A binder for this site on the ribonuclease P protein component from Dermabacteraceae had to cope with two kinds of chemistry. The target's strands presented nonpolar side chains and exposed backbone, while lysines and arginines lined the edges and a serine-bearing loop lay at one end. Structures and outcomes alike came from computation, so every effect on binding is a plausible estimate that no experiment has checked.

The target, possibly one domain of the full protein: MIVHLAVLSSPEVKRIQEEPRVGFVVSKKVGNSVVRSRTKRRLREIMRARLDSLPAYASVIVRTRAGINEIDHDTLVGEVDSALASALRKLERRTAKKEGAQG

The starting design, a 71-residue minibinder: NSEIDVIYQFILNALHEMKEDGDDEEDIKEFKKELKKMFVGLFKGLGMSDKKAKKLTDELVAAVDEELASQ

In silico complex, binder last:
């Protein structure tokens, strides 16, 4: 599972965006359309509970790989949390670089 | 450092990673659909017409595709 994350910090975006924008992409390798729709719904519910842990102006896409099909809830939550932590670490590194260059 | 540059890099990094992961054309197409939905929504929220938001988003994705094809 992979989380893609960016932060748009202009005053215009901050004025219109009250919570993170989250999208979901389920690989065709996960299963048929019924299985993919169910997986997307499960991911959406898990991410809804985690919006407060994301930057408010974040744009986030959660992408699944093969092997997520029929996995139990706790395992799926663990996969989401691991991918989210990785994406947040990447953002922190980018932000640290940008702040160092800031006048 | 415009918001457009941040969005371009987001799309570029995501699509590059999908291609490196060996994701097939159908999965990439679905990802692009989600990218377009997300950024059309953002641009419309910023005051762009639906038509202009779709055009700009399509141009960003096409520019990324062209860059990746030239690698």
């Amino acid at each position: 599972m992979i989380v893609h994350l960016a932060v748009l910090s202009s005053p215009e975006v901050k004025r219109i965006q009250e919570e993170p924008r989250v999208g979901f992409v389920v690989s065709k390798k996960v299963g048929n359309s019924v299985v993919r729709s169910r997986t997307k719904r499960r991911l959406r519910e898990i991410m809804r509970a985690r919006l407060d842990s994301l930057p408010a102006y974040a744009s986030v896409i959660v992408r699944t790989r093969a092997g997520i099909n029929e996995i139990d809830h706790d395992t799926l939550v663990g996969e989401v949390d691991s991918a989210l932590a990785s994406a947040l670490r990447k953002l922190e590194r980018r932000t640290a670089k940008k702040e160092g260059a800031q006048g | 450092n415009s918001e457009i540059d941040v969005i371009y890099q987001f799309i570029l990094n995501a699509l590059h990673e999908m291609k490196e992961d060996g994701d097939d054309e159908e999965d990439i197409k679905e990802f692009k659909k989600e990218l377009k939905k997300m950024f059309v929504g953002l641009f419309k929220g910023l005051g762009m017409s639906d038509k202009k938001a779709k055009k700009l988003t399509d141009e960003l994705v096409a520019a990324v595709d062209e860059e990746l094809a030239s690698q």

The binder met the target with its first two helices and the loop between them. Each step made substitutions in the baseline, the best design up to that point, and was compared with it.

The first step, E3L/E17D/D21E/S70A, left computed binding about the same. On the binder's first helix, Leu3 gave up the hydrogen bonds that Glu3 had made to the target's Ser9 and Ser10, and packed against Leu8 and Val13. The shorter Asp17 lost touch with the target's Ile2, while Glu21 kept a salt bridge to Arg63 but not Arg65. Position 70 stayed clear of the target. The starting design remained the baseline.

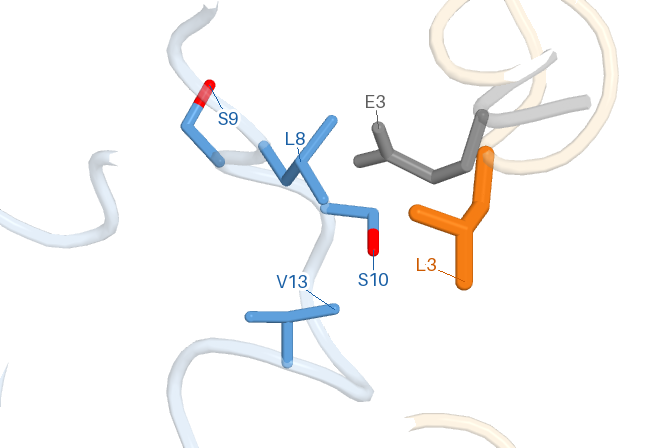
E3L, with the old side chain in gray, the new one in orange, and target residues Leu8, Ser9, Ser10 and Val13 in blue. Here and below, any dashes link polar atoms that lie close in one sampled model; the discussion ignores those that don't recur across predictions.

E3L/E34Q/F39S/L46M gave a poorer predicted binder. Leu3 again traded hydrogen bonds for nonpolar contact, now with the target's Val13 and Ile16. Along the second helix, Gln34 exchanged the target's Phe24 for Ile61, Ser39 lost the faint contact of Phe39 with Ser59, and Met46 no longer reached Glu12. Replacing a large aromatic with serine may also have weakened the binder's own core, but no single cause could be separated out.

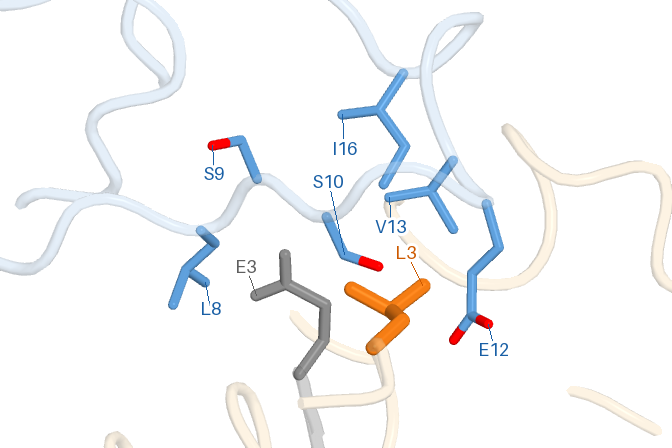
E3L beside target residues Leu8, Ser9, Ser10, Val13 and Ile16.

With V6E/K37R, computed binding hardly moved. The binder's Val6 had simply rested on the target's Leu8. Glu6 kept that contact and added hydrogen bonds to the side chain and backbone of Ser9, while Arg37, replacing a lysine with no steady contact, only grazed the target's Gly23. The added bonds brought no net gain, and neither substitution was kept.

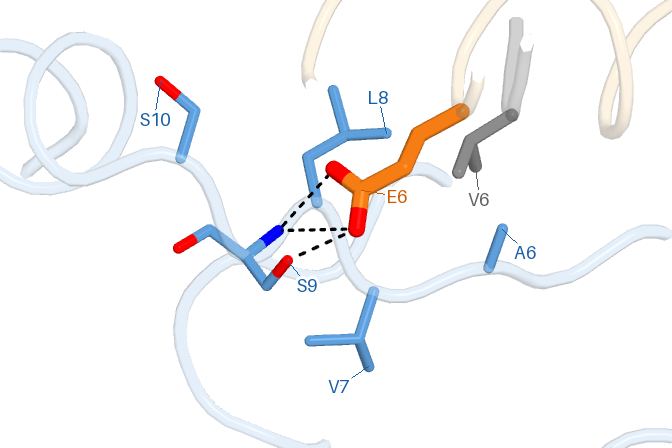
V6E beside the target segment from Ala6 to Ser10.

S2Q alone made no appreciable difference to predicted binding. Neither serine nor glutamine held a steady target contact from this position at the start of the first helix, and the baseline stood.

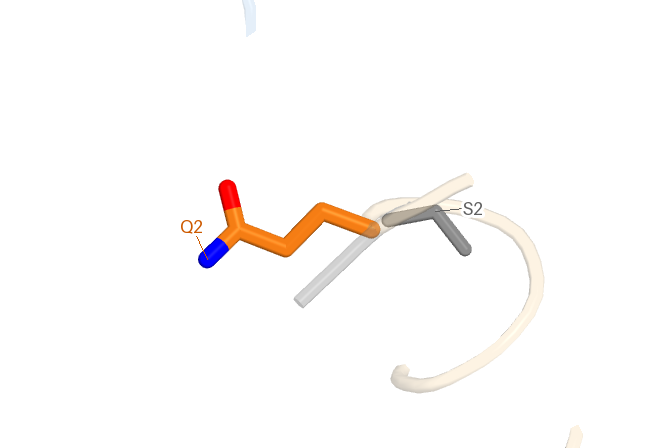
S2Q, with no target residue close enough to be drawn.

S2Q/V6E/D21L/K29N produced a better predicted binder and became the baseline. The binder's Gln2 now hydrogen-bonded to the target's Ser9 and packed on Ser10, and Glu6 bonded to the backbone of both serines and the side chain of Ser9. Leu21 gave up the salt bridges of Asp21 with the target's Arg63 and Arg65, but bonded to Arg65 through its own backbone. Binder position 29 had no steady contact before or after. Since S2Q and V6E had not helped separately, they may have gripped the loop cooperatively, though D21L or K29N could also have contributed.

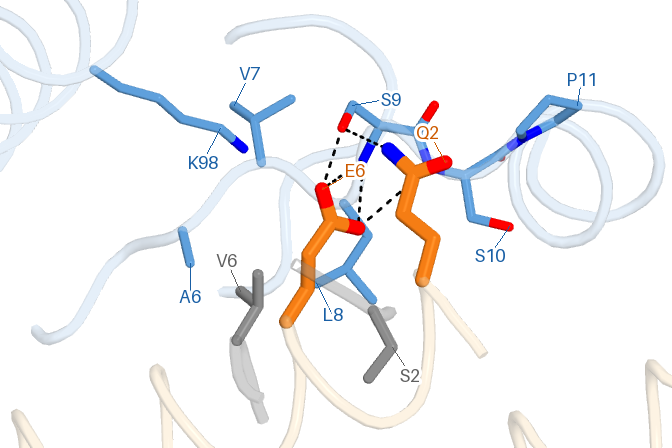
V6E and S2Q beside target residues Leu8, Ser9, Ser10 and Pro11.

E6S sent computed binding sharply down. Ser6 made none of the glutamate's hydrogen bonds to the target's serine loop and only brushed Leu8, and the binder's Gln2 stopped packing on Ser10. This single substitution showed how much the new baseline relied on Glu6. Serine was probably too short either to reach the loop or to cover Leu8 as even valine had.

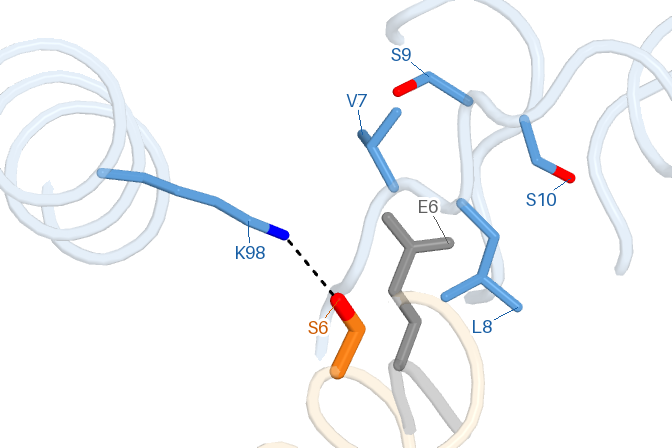
E6S beside target residues Val7, Leu8, Ser9 and Ser10.

D23N/E34K made a far poorer predicted binder. In the binder's connecting loop, Asp23 had formed salt bridges with the target's Arg63 and Arg65, whereas Asn23 managed only a hydrogen bond to Arg63. Glu34 had lain along the target strand from Gly23 to Val25, touching Ile61 and bonding to the backbone of Phe24; Lys34 retained only Val25. A carboxylate can accept a hydrogen bond from a backbone NH, which lysine's amine cannot. Both substitutions also made the binder more positive against a basic surface, so either could have been costly.

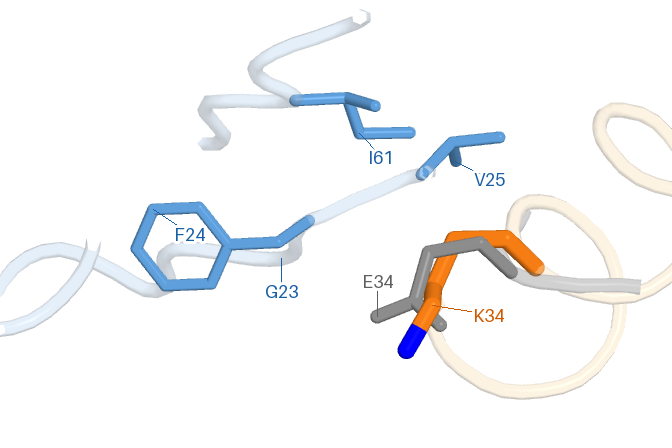
E34K beside target residues Gly23, Phe24, Val25 and Ile61.

Computed binding also fell steeply with L42F. On the second helix, Leu42 had packed against the target's Val13 and Arg21. Phe42 kept Val13 but exchanged Arg21 for Leu8. Both side chains are hydrophobic, so the loss suggested a matter of shape, with the rigid ring fitting this spot less well than leucine.

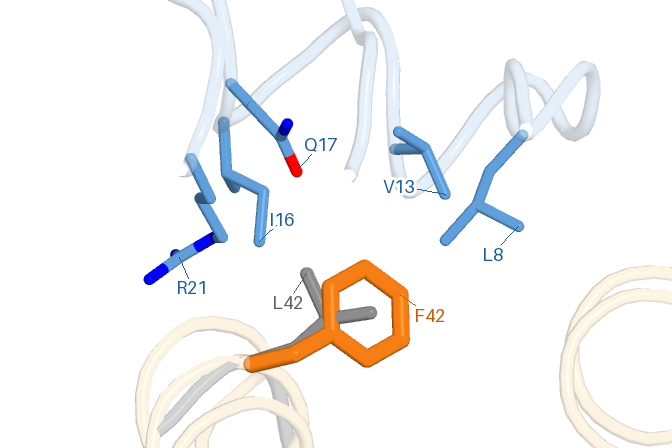
L42F among target residues Leu8, Val13, Ile16 and Arg21.

After E26D, predicted binding was essentially unchanged. The binder's Glu26 had packed on the target's Lys28 and formed a salt bridge with it, and the shorter aspartate did neither. That pairing was apparently dispensable, perhaps because the binder's Glu30 also engaged Lys28. The baseline kept Glu26.

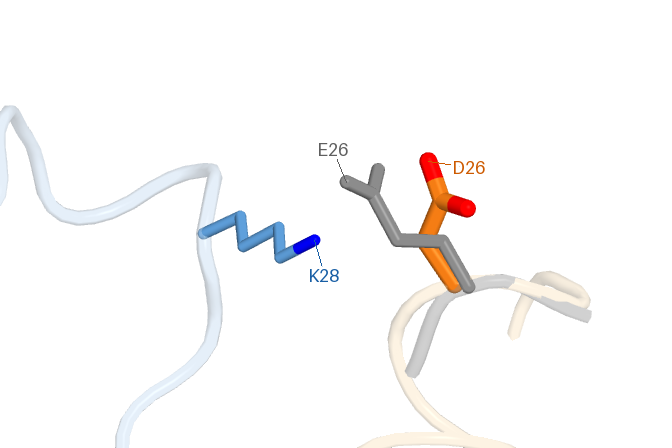
E26D beside the target's Lys28.

F31E/G45E lowered computed binding, although each new glutamate found a salt bridge. The binder's Phe31 had covered the target's His4, Ile61 and Arg63, whereas Glu31 paired only with Arg63. Glu45, replacing a glycine that skimmed the target's Ile16, paired with Arg21. The binder's Leu21 and Asp23 also lost their bonds to Arg65. The new ion pairs probably could not repay the loss of aromatic packing, though the two substitutions were not tested apart.

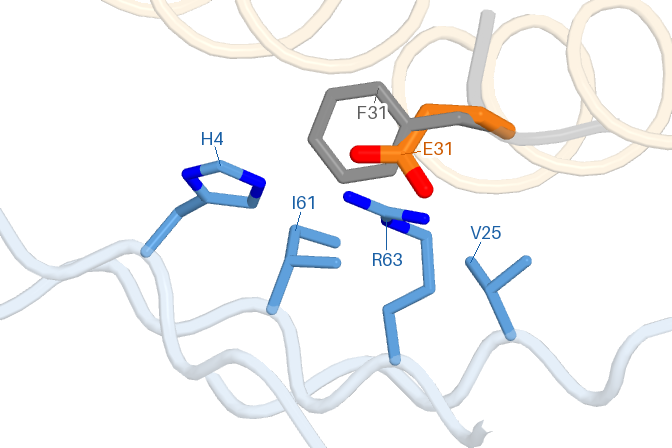
F31E beside target residues His4, Val25, Ile61 and Arg63.

E6P/I7L/A14F/L42N yielded a much poorer predicted binder. Pro6 lost the hydrogen bonds to the target's serine loop and may have disturbed the first helix. Leu7 swapped a marginal contact with the target's Leu8 for one with Val13. Phe14 spread beyond the alanine's contact with His4 to Ala6, Ser59 and Ile61, while the binder's Phe10 lost His4. Asn42 left the target's Val13 for Ile16 and hydrogen-bonded to Gln17 and Arg21. With positions 6 and 42 both already known to be sensitive, the blame could not be divided.

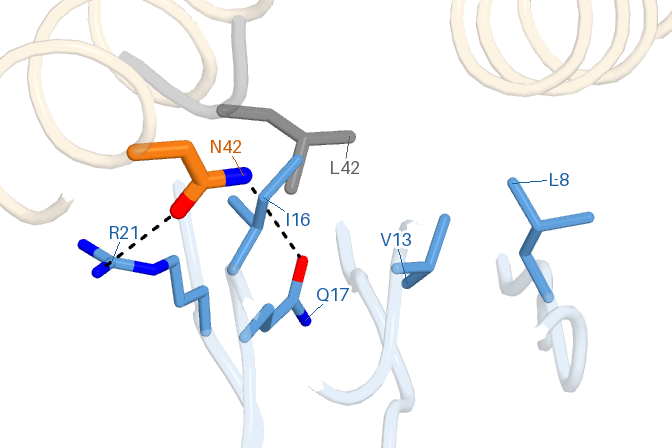
L42N among target residues Val13, Ile16, Gln17 and Arg21.

E3L on its own left computed binding level and was not kept. Leu3 replaced the glutamate's hydrogen bond to the target's Ser10 with packing on Ser10 and Val13. This binder position seemed to accept either chemistry, which made E3L an unlikely cause of the decline in the second step.

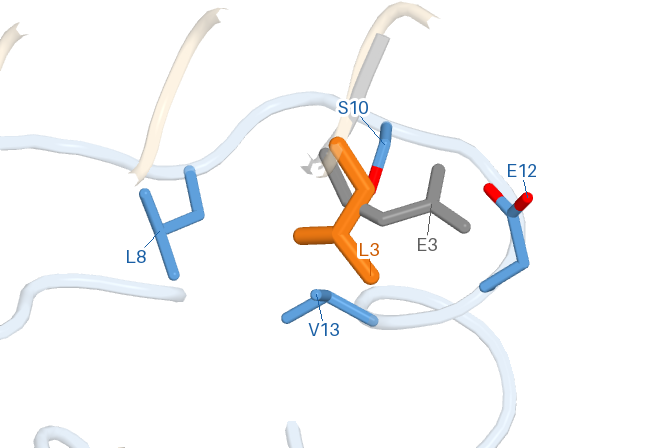
E3L beside target residues Leu8, Ser10, Glu12 and Val13.

With L21K/D23E/E30R/L46I, computed binding went down. Lys21 lost the backbone hydrogen bond to the target's Arg65, and Glu23 paired with Arg63 but no longer with Arg65. Arg30 still packed on the target's Lys28, but in place of a salt bridge it put positive charge near both Lys28 and Arg36. Ile46 preserved the leucine's contacts with the target's Glu12 and Ile16. Charge repulsion and the loosened hold on Arg65 were the likeliest explanations.

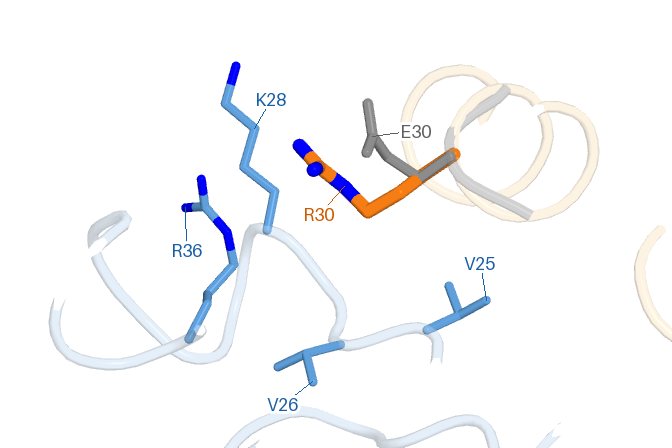
E30R beside target residues Val25, Val26, Lys28 and Arg36.

The single substitution I7N gave a far poorer predicted binder. Isoleucine and asparagine each made only slight contact with the target's Leu8, so direct contacts did not explain the size of the loss. Nearby, the binder's Gln2 stopped packing on the target's Ser10, and Glu6 lost its bond to that residue's backbone. Ile7 may have helped to seat the first helix, a job poorly suited to a polar residue with low helix propensity.

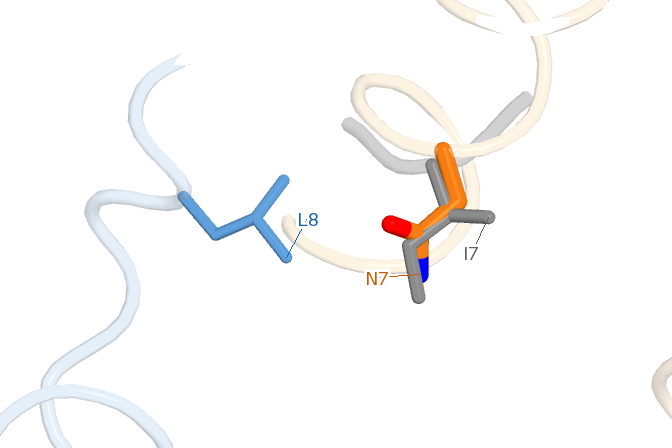
I7N beside the target's Leu8.

G41N raised computed binding and was carried into the baseline. Gly41, in the second helix, had only grazed the target's Arg21, and Asn41 had no steady target contact, although the binder's Leu46 gained packing on Val13. The contacts offered little explanation. Replacing a flexible glycine may have steadied the helix.

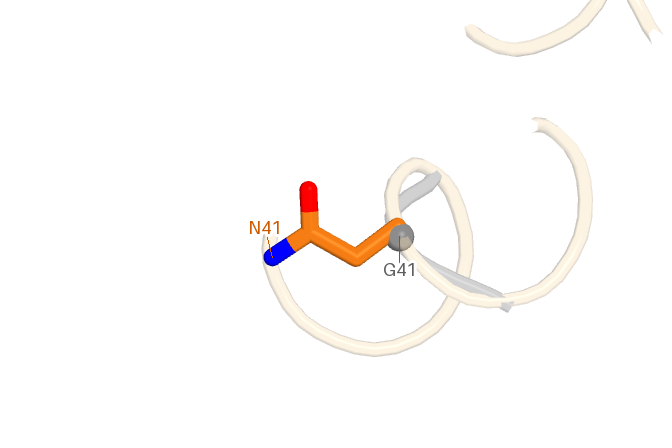
G41N, with no target residue near enough to be drawn.

E30L/L35A was a better predicted binder again, and both substitutions joined the baseline. Leu30 gave up the salt bridge with the target's Lys28 but still packed against it, as lysine's long hydrocarbon stem allows. Ala35 kept only a trace of the leucine's contact with the target's Ile61. The binder's Met38 and Phe39 gained packing on Ser59, while Phe31 lost Arg63. The smaller residue at 35 may have let the helix settle differently, but neither substitution could be credited alone.

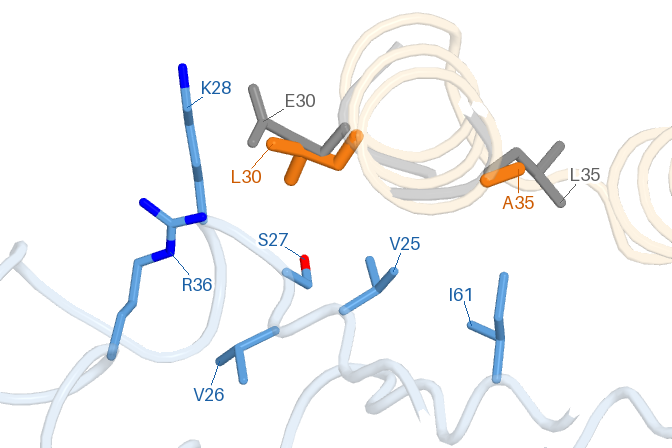
E30L and L35A with target residues Val25, Ser27, Lys28, Arg36 and Ile61.

Computed binding dropped with L30V/E34M. The shorter Val30 touched the target's Val25 instead of Lys28. Met34 packed on Gly23, Val25 and Ile61 but lost Phe24, including the hydrogen bond to its backbone, and the binder's Leu21 lost its bond to Arg65. Glutamine, lysine and methionine at binder position 34 had all lost contact with Phe24 in poorer designs, which pointed to a preference for glutamate, though each came with other substitutions.

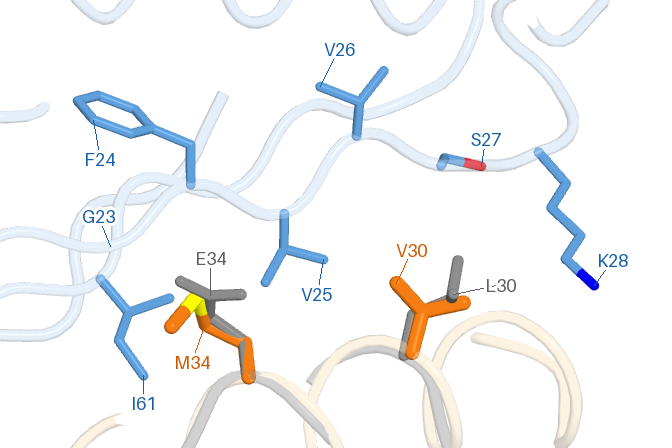
E34M and L30V along the target segment from Gly23 to Lys28, with Ile61.

E6S/F10Y resulted in a much poorer predicted binder. Ser6 again forfeited the hydrogen bonds to the target's serine loop. Tyr10 kept the phenylalanine's packing on the target's His4, Leu5 and Ala6, no longer packed on Ile61, and hydrogen-bonded to the backbone of His4 and Ile61. E6S had caused a large loss by itself, so this step showed only that tyrosine did not rescue it.

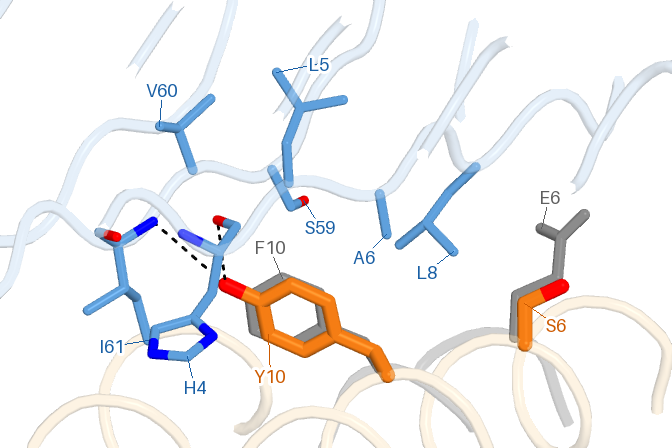
F10Y and E6S with target residues His4, Leu5, Ala6, Leu8 and Ile61.

The best design overall carried S2Q/V6E/D21L/K29N/E30L/L35A/G41N. It was a far better predicted binder than the starting design, and its interface was modelled with confidence.

Its sequence: NQEIDEIYQFILNALHEMKELGDDEEDINLFKKEAKKMFVNLFKGLGMSDKKAKKLTDELVAAVDEELASQ

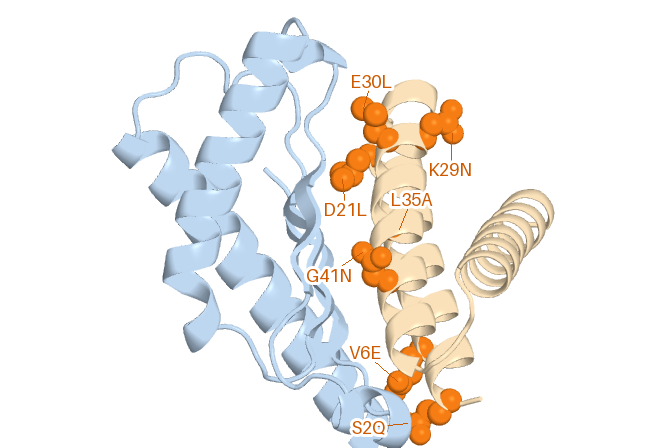
The final complex, with the target in pale blue, the binder in pale orange, and side chains that differ from the start as orange spheres.

Taken together, the predictions favored a hydrophobic center with well-placed hydrogen bond acceptors around it. The clearest single-substitution evidence supported three binder residues: Glu6 reaching the target's Ser9 and Ser10, nonpolar Ile7 beside Leu8, and Leu42 fitted against Val13 and Arg21. In the center, the binder's Phe10 and Phe31 covered the target's His4 and Ile61, with Met38 on the neighboring strands and Leu46 against the helix bearing Val13 and Ile16, though their individual worth was not isolated.

Combined substitutions suggested keeping the binder's Glu34 against the backbone of the target's Phe24, and its Asp23 by Arg63 and Arg65. They were also compatible with leucine at binder positions 21 and 30 and alanine at 35, while asparagine was favored over glycine at 41. Positions 3 and 26 tolerated the changes tried, and several salt bridges at the edges proved expendable. The predictions argued against shortening Glu6 to serine, making position 7 polar or putting an aromatic ring at 42. Less directly, they argued against trading Phe31 for a charge or bringing positive side chains toward the target's lysines and arginines.